Swapping side chains on a minibinder for a kinesin light chain

The target, a kinesin light chain from Triparma (possibly just one domain of it): MVGALGEENVVTLNTLNQLGTELKDNEELEEARKVLERCLAGREMVLGENHTQTLMTVDILGGVYQKLEDYEKALEYHESVEGD

The starting design, a minibinder of 83 residues: SGRARRQYEEAAAFLRRVEAEQRRLGNPPPAIARRLRYGEYALEVLKQALKKAEAGEPDPAKIRRIAKRLLRLVARLRRLLAQ

The two are predicted to dock like this:
């Protein structure tokens, strides 16, 4: 029950996005990736794929993959923001 | 493979020129800045795929897919710059 409430709660998702951003800025890239992917999944479920906050998480996660030099993943996330 | 190499080189030259001109004029508008970043990612992916093909591990479907994405990004950027 905690996981479902924690993952779907908007306040928790905001905290995860902030934590992931801080981890990225501190160069803790693998942990940032895990936290931001969890945040993204939750925001997609609660807010939708095109919501402003969801797209902000997508942009941050793309930056994490860029720092990891996984350009293929970075490109995939930025295409998601562009839509098709 | 020769076609994709030419597409890579032409897109890289174009993106480089746009980046230099935008830097001379100041900070690029967000939509232009985003497209330059996407273009850089696509160039790197295509470059790596072309290198693998030259080393005997070709992936023509991936090369075609990434080259198409790159051409779409370039076309979008040209339209934004024309506005």
């Amino acid at each position: 029950m905690v996981g479902a409430l924690g993952e779907e709660n908007v306040v928790t998702l905001n905290t995860l996005n902030q934590l992931g951003t801080e981890l990225k800025d501190n160069e803790e890239l693998e942990e940032a990736r895990k936290v931001l992917e969890r945040c993204l999944a939750g925001r997609e479920m609660v807010l939708g794929e095109n919501h402003t906050q969801t797209l902000m998480t997508v942009d941050i996660l793309g930056g994490v993959y860029q720092k990891l030099e996984d350009y293929e993943k970075a490109l995939e996330y930025h295409e998601s923001v562009e839509g098709d | 493979s020769g076609r994709a190499r030419r597409q890579y080189e032409e897109a890289a030259a174009f993106l480089r020129r746009v980046e230099a001109e935008q830097r001379r004029l100041g900070n690029p508008p967000p939509a232009i800045a985003r497209r330059l970043r996407y273009g850089e990612y696509a160039l790197e992916v295509l470059k790596q795929a072309l290198k693998k093909a030259e080393a005997g591990e070709p992936d023509p479907a991936k090369i075609r897919r990434i080259a198409k994405r790159l051409l779409r990004l370039v076309a979008r950027l040209r339209r934004l710059l024309a506005q």

The site is a largely helical patch where the target's Gln66, Tyr71, Ala74, Leu75 and His78 lie alongside its acidic Glu72, Glu79 and Glu82. The starting binder meets it with helices 2 and 3. All structures and binding outcomes here are computed, not measured. Each variant is compared with the baseline, the best design so far. Residues belong to the binder unless marked as the target's.

1. What is your best estimate: does Glu44 to Asn strengthen, weaken or preserve binding? Prediction: it roughly preserves it. Glu44, on helix 2, rests against the target's Tyr71. Asn sheds a negative charge near an acidic surface but has less reach, and these effects may cancel. The variant's pose is too uncertain to check that.

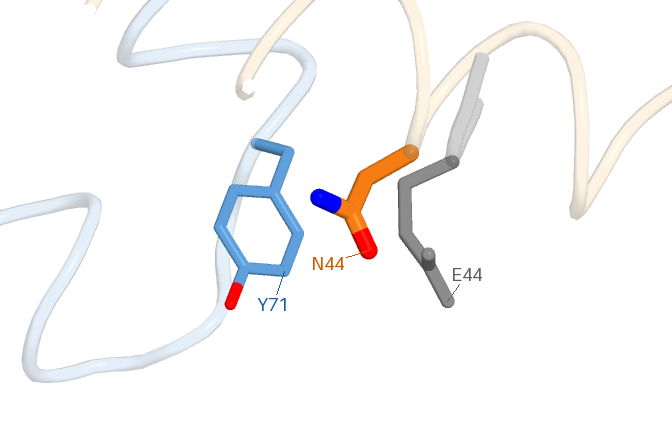
Glu44 to Asn beside the target's Tyr71, with the old side chain in gray, the new one in orange and target residues in blue. These views use one predicted model apiece and draw its polar contacts as dashes; the discussion ignores those that don't recur across predictions.

2. Is the Ala42 to Gly variant expected to bind more tightly than the baseline? Prediction: no, less tightly. The methyl group of Ala42, on helix 2, sits against the target's Leu75. No reliable pose emerges with Gly, which probably both forfeits this small hydrophobic contact and loosens the helix.

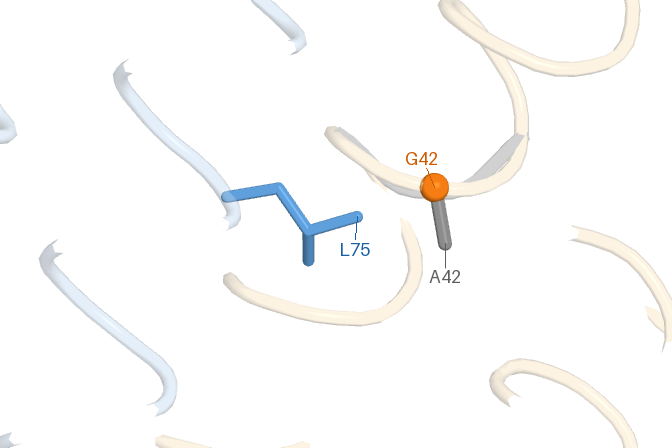
Ala42 to Gly, with the target's Leu75.

3. Does Tyr38 to Phe reduce modelled binding? Prediction: no, binding stays about level. Tyr38, on helix 2, lies against the target's His78 and hydrogen-bonds to it. Phe keeps the ring without the hydroxyl, so that bond seems to add little, although the new contacts cannot be read with confidence.

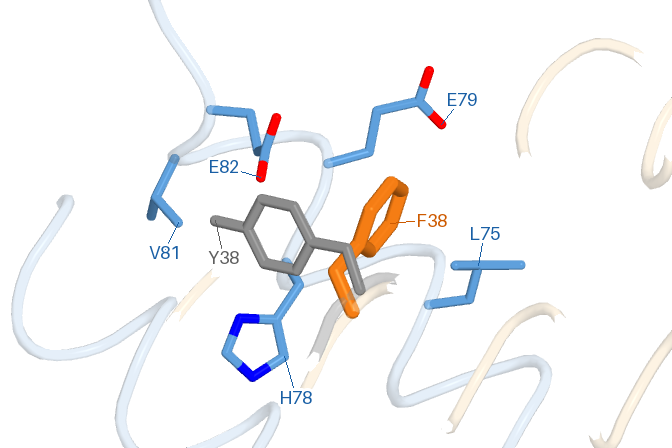
Tyr38 to Phe among the target's Leu75, His78, Glu79, Val81 and Glu82.

4. Would you estimate that Tyr38 to Leu, Tyr41 to Arg and Glu44 to Tyr together strengthen, weaken or preserve binding? Prediction: they weaken it. All three positions touch the target, and the pose becomes uncertain. Tyr41, on helix 2, hydrogen-bonds to the target's Gln66 and packs against its Gln66, Tyr71, Ala74, Leu75 and His78. A charged Arg may suit that largely nonpolar patch poorly, but no swap can be singled out.

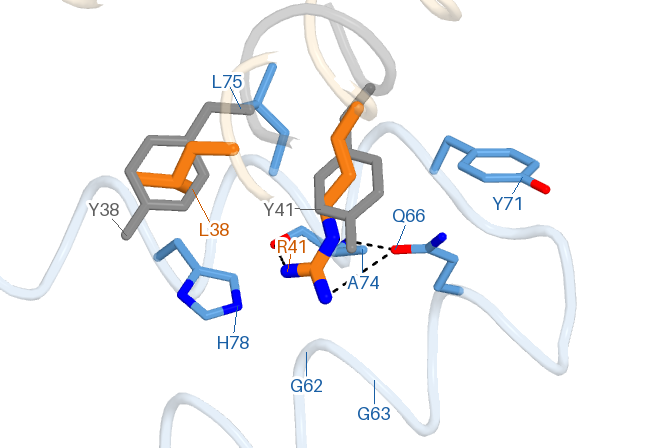
Tyr41 to Arg and Tyr38 to Leu, with target residues including Gln66, Tyr71, Leu75 and His78.

5. Is the Leu25 to Arg variant expected to bind more tightly than the baseline? Prediction: no, about as tightly. Position 25 is on helix 1, and neither side chain makes lasting contact with the target. The added positive charge apparently has no partner there.

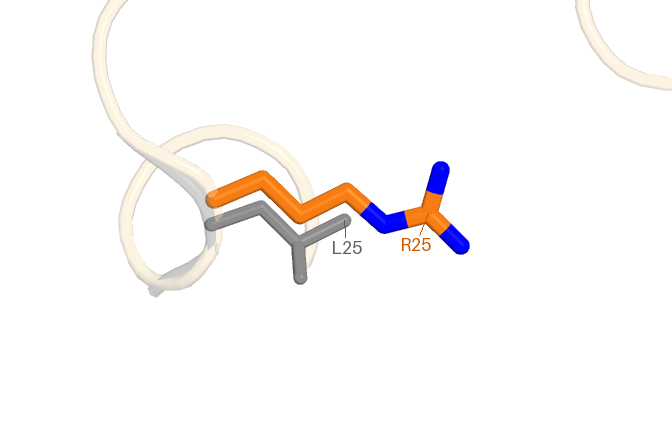
Leu25 to Arg, with the old binder laid onto the new pose and no target residue near enough to draw.

6. Do Arg35 to Gln, Glu44 to Asp and Leu73 to His together reduce modelled binding? Prediction: yes, they reduce it. Arg35, on helix 2, forms a salt bridge with the target's Glu82 that neutral Gln cannot make. Asp44 keeps a negative charge with less reach toward the target's Tyr71, while Leu73, on helix 3, has no steady contact to lose. The first two swaps are plausible causes, but the grouped changes and an unresolved pose leave this open.

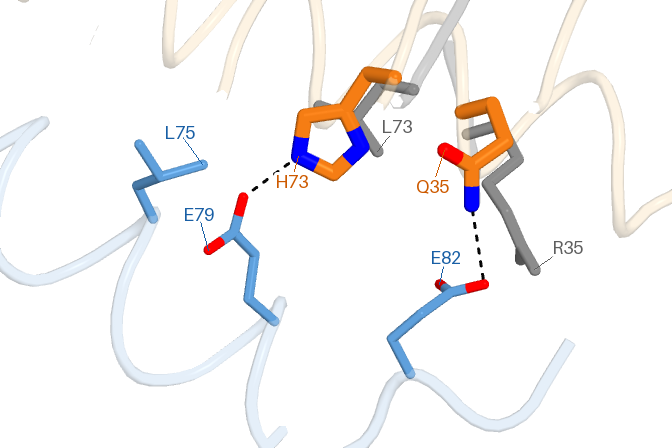
Arg35 to Gln and Leu73 to His, with the target's Leu75, Glu79 and Glu82.

7. By your estimate, does Lys62 to Ala strengthen, weaken or preserve binding? Prediction: it weakens it. Lys62, on helix 3, pairs with the target's Glu72, and Ala has neither the charge nor the length to do so. The variant has no dependable pose, but losing that salt bridge is the likely cost.

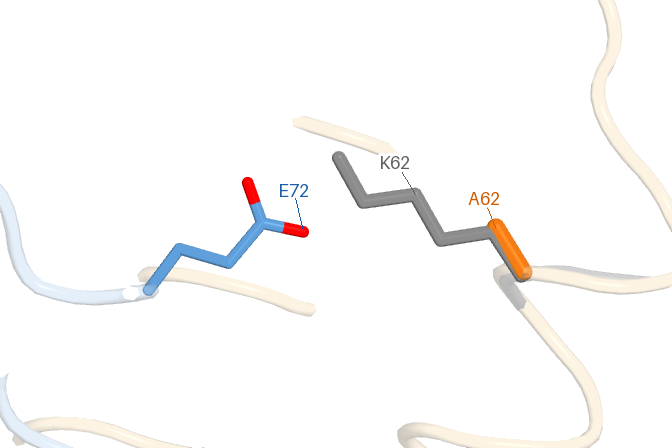
Lys62 to Ala near the target's Glu72, with the variant laid onto the earlier design's pose.

8. Is the variant with Tyr38 to Met, Tyr41 to Leu and Leu73 to His expected to bind more tightly than the baseline? Prediction: yes, more tightly. Met38 gives up the hydrogen bond to the target's His78 but packs against both that residue and the target's Glu79. Leu41 loses the hydrogen bond to the target's Gln66 and the contact with its Tyr71, keeping the other packing. His73 now touches and hydrogen-bonds to the target's Glu79, which Arg69 stops packing against. Arg37 also meets the target's His78, and Gln48 its Tyr71. Slimmer side chains may let helix 2 seat better, though the three swaps share the credit. This variant becomes the baseline.

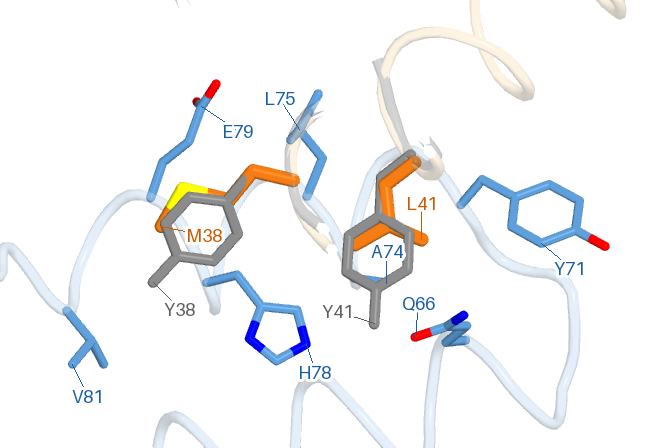
Tyr41 to Leu and Tyr38 to Met, with target residues including Gln66, Tyr71, Leu75, His78 and Glu79.

9. Does Glu44 to Lys reduce modelled binding? Prediction: no, it increases it. Both side chains pack against the target's Tyr71, and Arg37 loses its packing on the target's His78, so the contacts alone do not explain the gain. Lys probably helps by keeping a long chain against the ring while bringing positive charge to an acidic target. Lys44 joins the baseline.

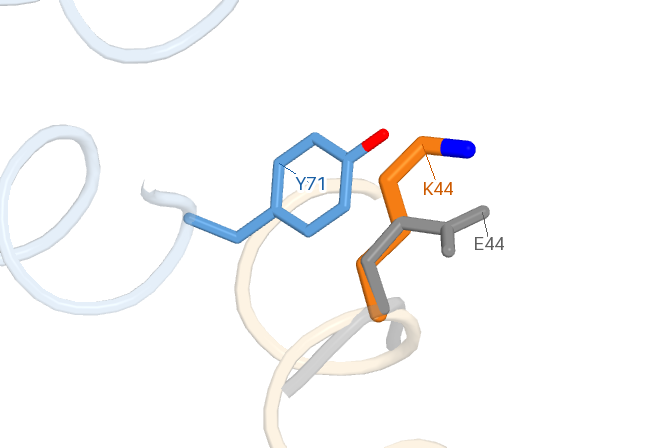
Glu44 to Lys beside the target's Tyr71.

10. What is your estimate for Lys44 to Asp: stronger, weaker or unchanged binding? Prediction: much weaker. Where Lys lies along the target's Tyr71, Asp is short and restores the negative charge. The model no longer settles on a pose, but both reach and charge plausibly count against this swap.

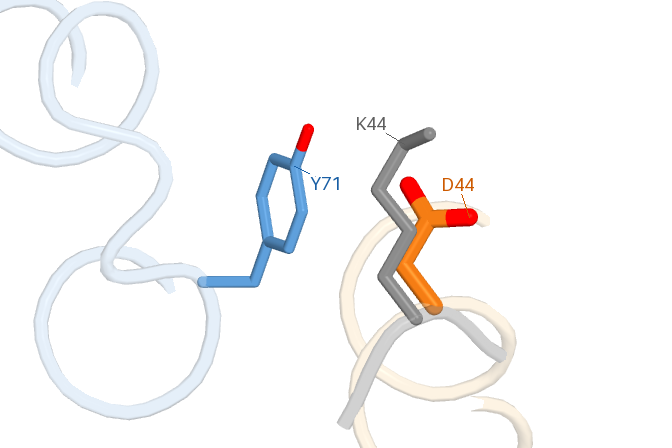
Lys44 to Asp, with the target's Tyr71.

11. Is the Leu41 to Trp variant expected to bind more tightly than the baseline? Prediction: no, less tightly. Trp keeps Leu's contacts with the target's Gln66, Ala74, Leu75 and His78, adds its Gly62 and Tyr71, and hydrogen-bonds to its Gln66. These extra contacts do not account for the loss. Perhaps the bulky ring keeps the rest of helix 2 from seating well.

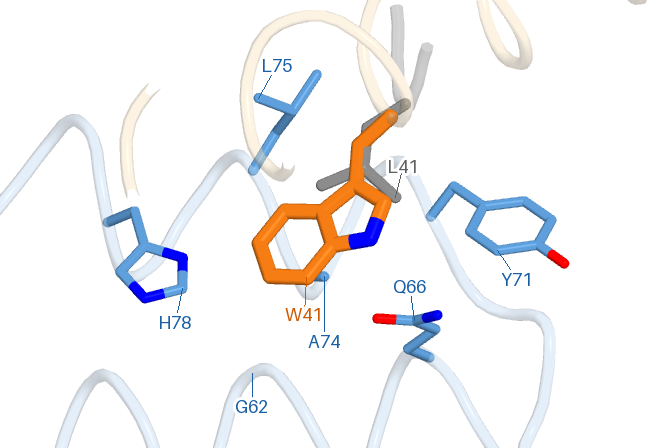
Leu41 to Trp among the target's Gly62, Gln66, Tyr71, Ala74, Leu75 and His78.

12. Do Arg37 to Gln, Leu41 to Lys and Ala42 to Asp together reduce modelled binding? Prediction: yes, sharply. Arg37, on helix 2, only grazes the target's Asp59, Gln66 and His78. The other two swaps put charges where Leu41 packs against the target's Ala74 and Leu75 and where Ala42 brushes the same leucine. Burying charge there is probably costly, though without a trustworthy pose or separate swaps the blame cannot be divided.

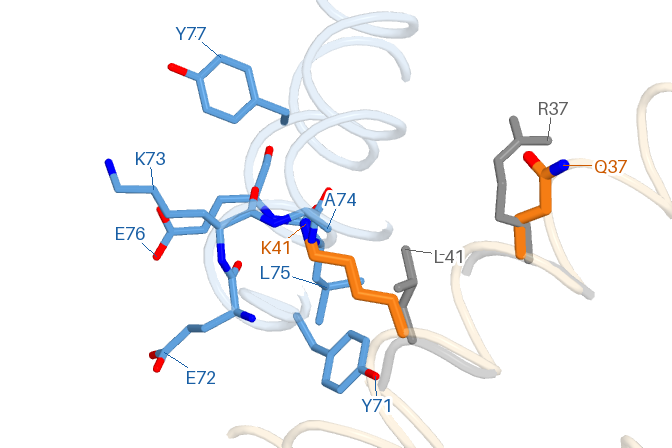
Leu41 to Lys and Arg37 to Gln, with the variant laid onto the earlier design's pose and target residues including Tyr71, Ala74 and Leu75.

13. Would you estimate that Lys44 to Tyr strengthens, weakens or preserves binding? Prediction: it roughly preserves it. Tyr packs against the target's Tyr71 as Lys does. Elsewhere, Arg34 gains a salt bridge to the target's Asp59, and Ala42 closes on its Leu75. Positive charge thus seems optional at position 44, given enough reach and no acid group. The baseline keeps Lys.

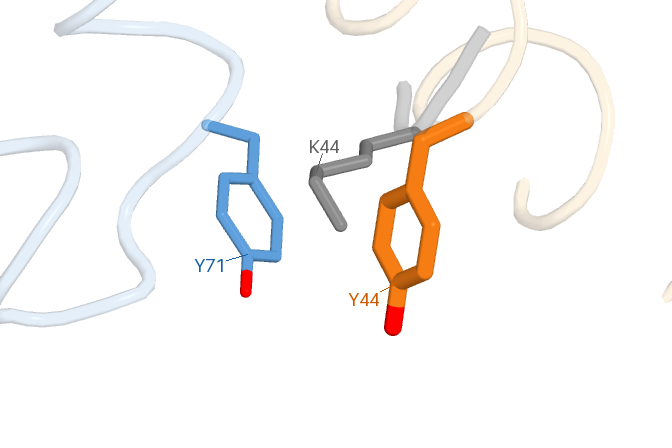
Lys44 to Tyr beside the target's Tyr71.

14. Is the Arg69 to Phe variant expected to bind more tightly than the baseline? Prediction: no, about as tightly. Arg69, on helix 3, touches the target's Leu75 and forms a salt bridge with its Glu79, whereas Phe packs against the target's Glu79 and Glu82. Arg65 takes over the bridge, Arg34 pairs with the target's Asp59, and Val45 reaches its Leu75. Meanwhile Met38 loses its packing on the target's Glu79, His73 its hydrogen bond to that residue, and Leu41 its contact with the target's Gln66. Gains and losses appear to balance, and Arg69 stays.

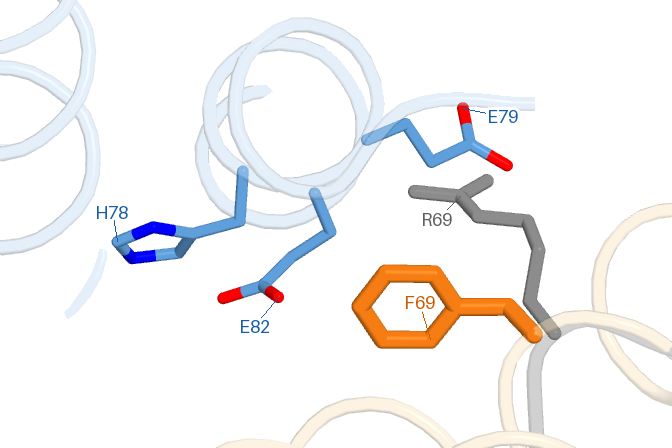
Arg69 to Phe by the target's His78, Glu79 and Glu82, with the old binder laid onto the new pose.

15. Does Ala42 to Trp reduce modelled binding? Prediction: yes, severely. Ala42 only just reaches the target's Leu75, which might suggest room to spare, yet Trp yields no convincing pose. Since Gly also fares worse, the position probably needs a small side chain that supports the helix.

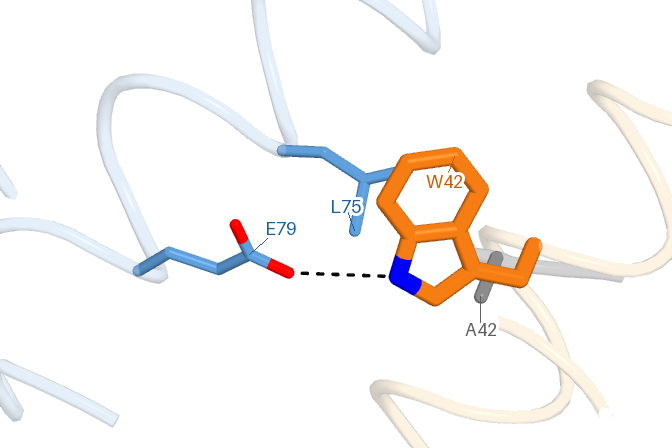
Ala42 to Trp, with the target's Leu75 and Glu79.

16. By your estimate, do Arg35 to Asn, Ala42 to Pro and Gln48 to Asn together strengthen, weaken or preserve binding? Prediction: they greatly weaken it. Asn35 cannot keep the salt bridge to the target's Glu82, and Pro42 is likely to distort helix 2 opposite the target's Leu75. Gln48, farther along that helix, only skims the target's Glu69 and Tyr71. The pose is uncertain, and the individual costs are unknown.

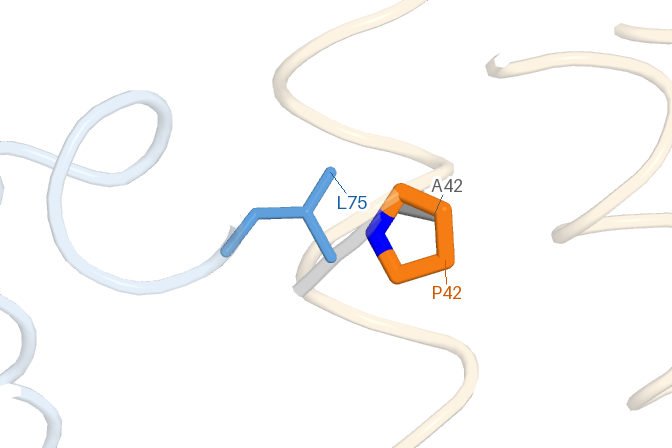
Ala42 to Pro, with the target's Leu75.

17. Is the Arg37 to Asn variant expected to bind more tightly than the baseline? Prediction: yes, much more tightly. Arg37 makes only glancing contact with the target's Asp59, Gln66 and His78, while the compact Asn hydrogen-bonds to that Gln66. Arg34 also gains a salt bridge to the target's Asp59. That bridge appears in variants 13 and 14 without a clear benefit, so the well-placed amide is the likelier explanation. Asn37 joins the baseline.

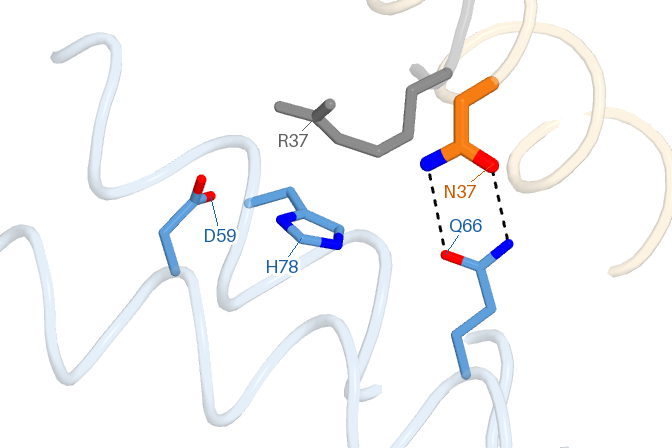
Arg37 to Asn, with the target's Asp59, Gln66 and His78.

18. Does Leu15 to Phe reduce modelled binding? Prediction: no, binding holds about steady. This helix 1 position has no persistent contact with the target before or after the swap, and the binder seems to tolerate the larger side chain.

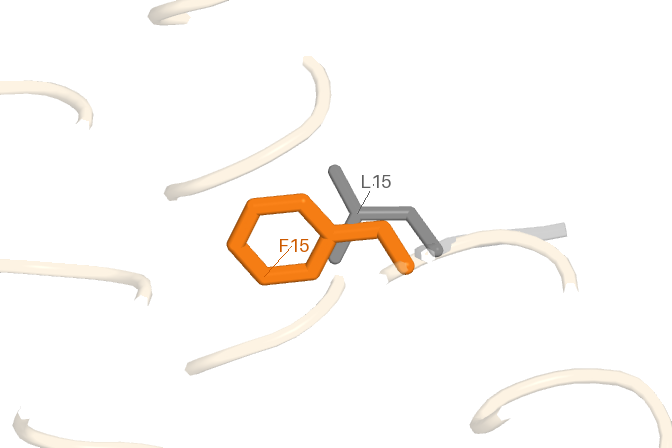
Leu15 to Phe, with no target residue close enough to draw.

19. What is your estimate: do Gly39 to Val, Glu40 to Arg and Ala61 to Gly together strengthen, weaken or preserve binding? Prediction: they roughly preserve it. Positions 39 and 40 are on helix 2 and position 61 is on helix 3, but none steadily touches the target in either design, which probably explains the small effect. The baseline is unchanged.

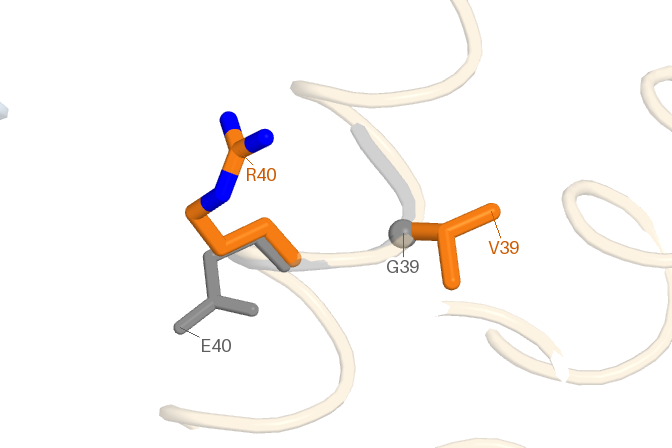
Gly39 to Val and Glu40 to Arg, with no target residue within drawing range.

The best design overall is variant 17, which carries Arg37 to Asn, Tyr38 to Met, Tyr41 to Leu, Glu44 to Lys and Leu73 to His. It has a confidently modelled interface and is predicted to bind far better than the starting design.

Its sequence: SGRARRQYEEAAAFLRRVEAEQRRLGNPPPAIARRLNMGELALKVLKQALKKAEAGEPDPAKIRRIAKRLLRHVARLRRLLAQ

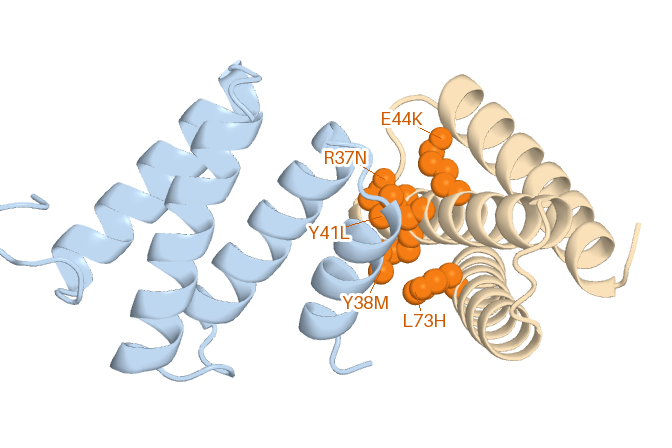
The whole final complex, with the target in pale blue, the binder in pale orange and the side chains that differ from the start as orange spheres.

The predictions favor a core of modestly sized hydrophobic side chains on helix 2. Leu41 covers the target's Gln66, Tyr71, Ala74 and Leu75, Ala42 fits against its Leu75, Met38 lies on its His78 and Glu79, and Val45 meets its Tyr71 and Glu72. Beside this core, they favor the short amide of Asn37 for the target's Gln66 and a long, nonacidic residue at position 44, Lys or Tyr, against its Tyr71.

Around the edge, the favored design answers acid with base. Arg34 pairs with the target's Asp59 and Glu82, Arg35 with its Glu82, Lys62 with its Glu72, Arg69 and Arg72 with its Glu79, and Arg76 with its Glu82 and Asp84. His73 adds a hydrogen bond to the target's Glu79. Of the two basic residues here swapped alone, Lys62 appears needed and Arg69 replaceable.

The predictions argue against Trp at position 41, Gly or Trp at 42, Asp at 44 and Ala at 62. Less certainly, because the swaps come in groups, they also discourage charge at 41 or 42, Pro at 42 and the loss of Arg35.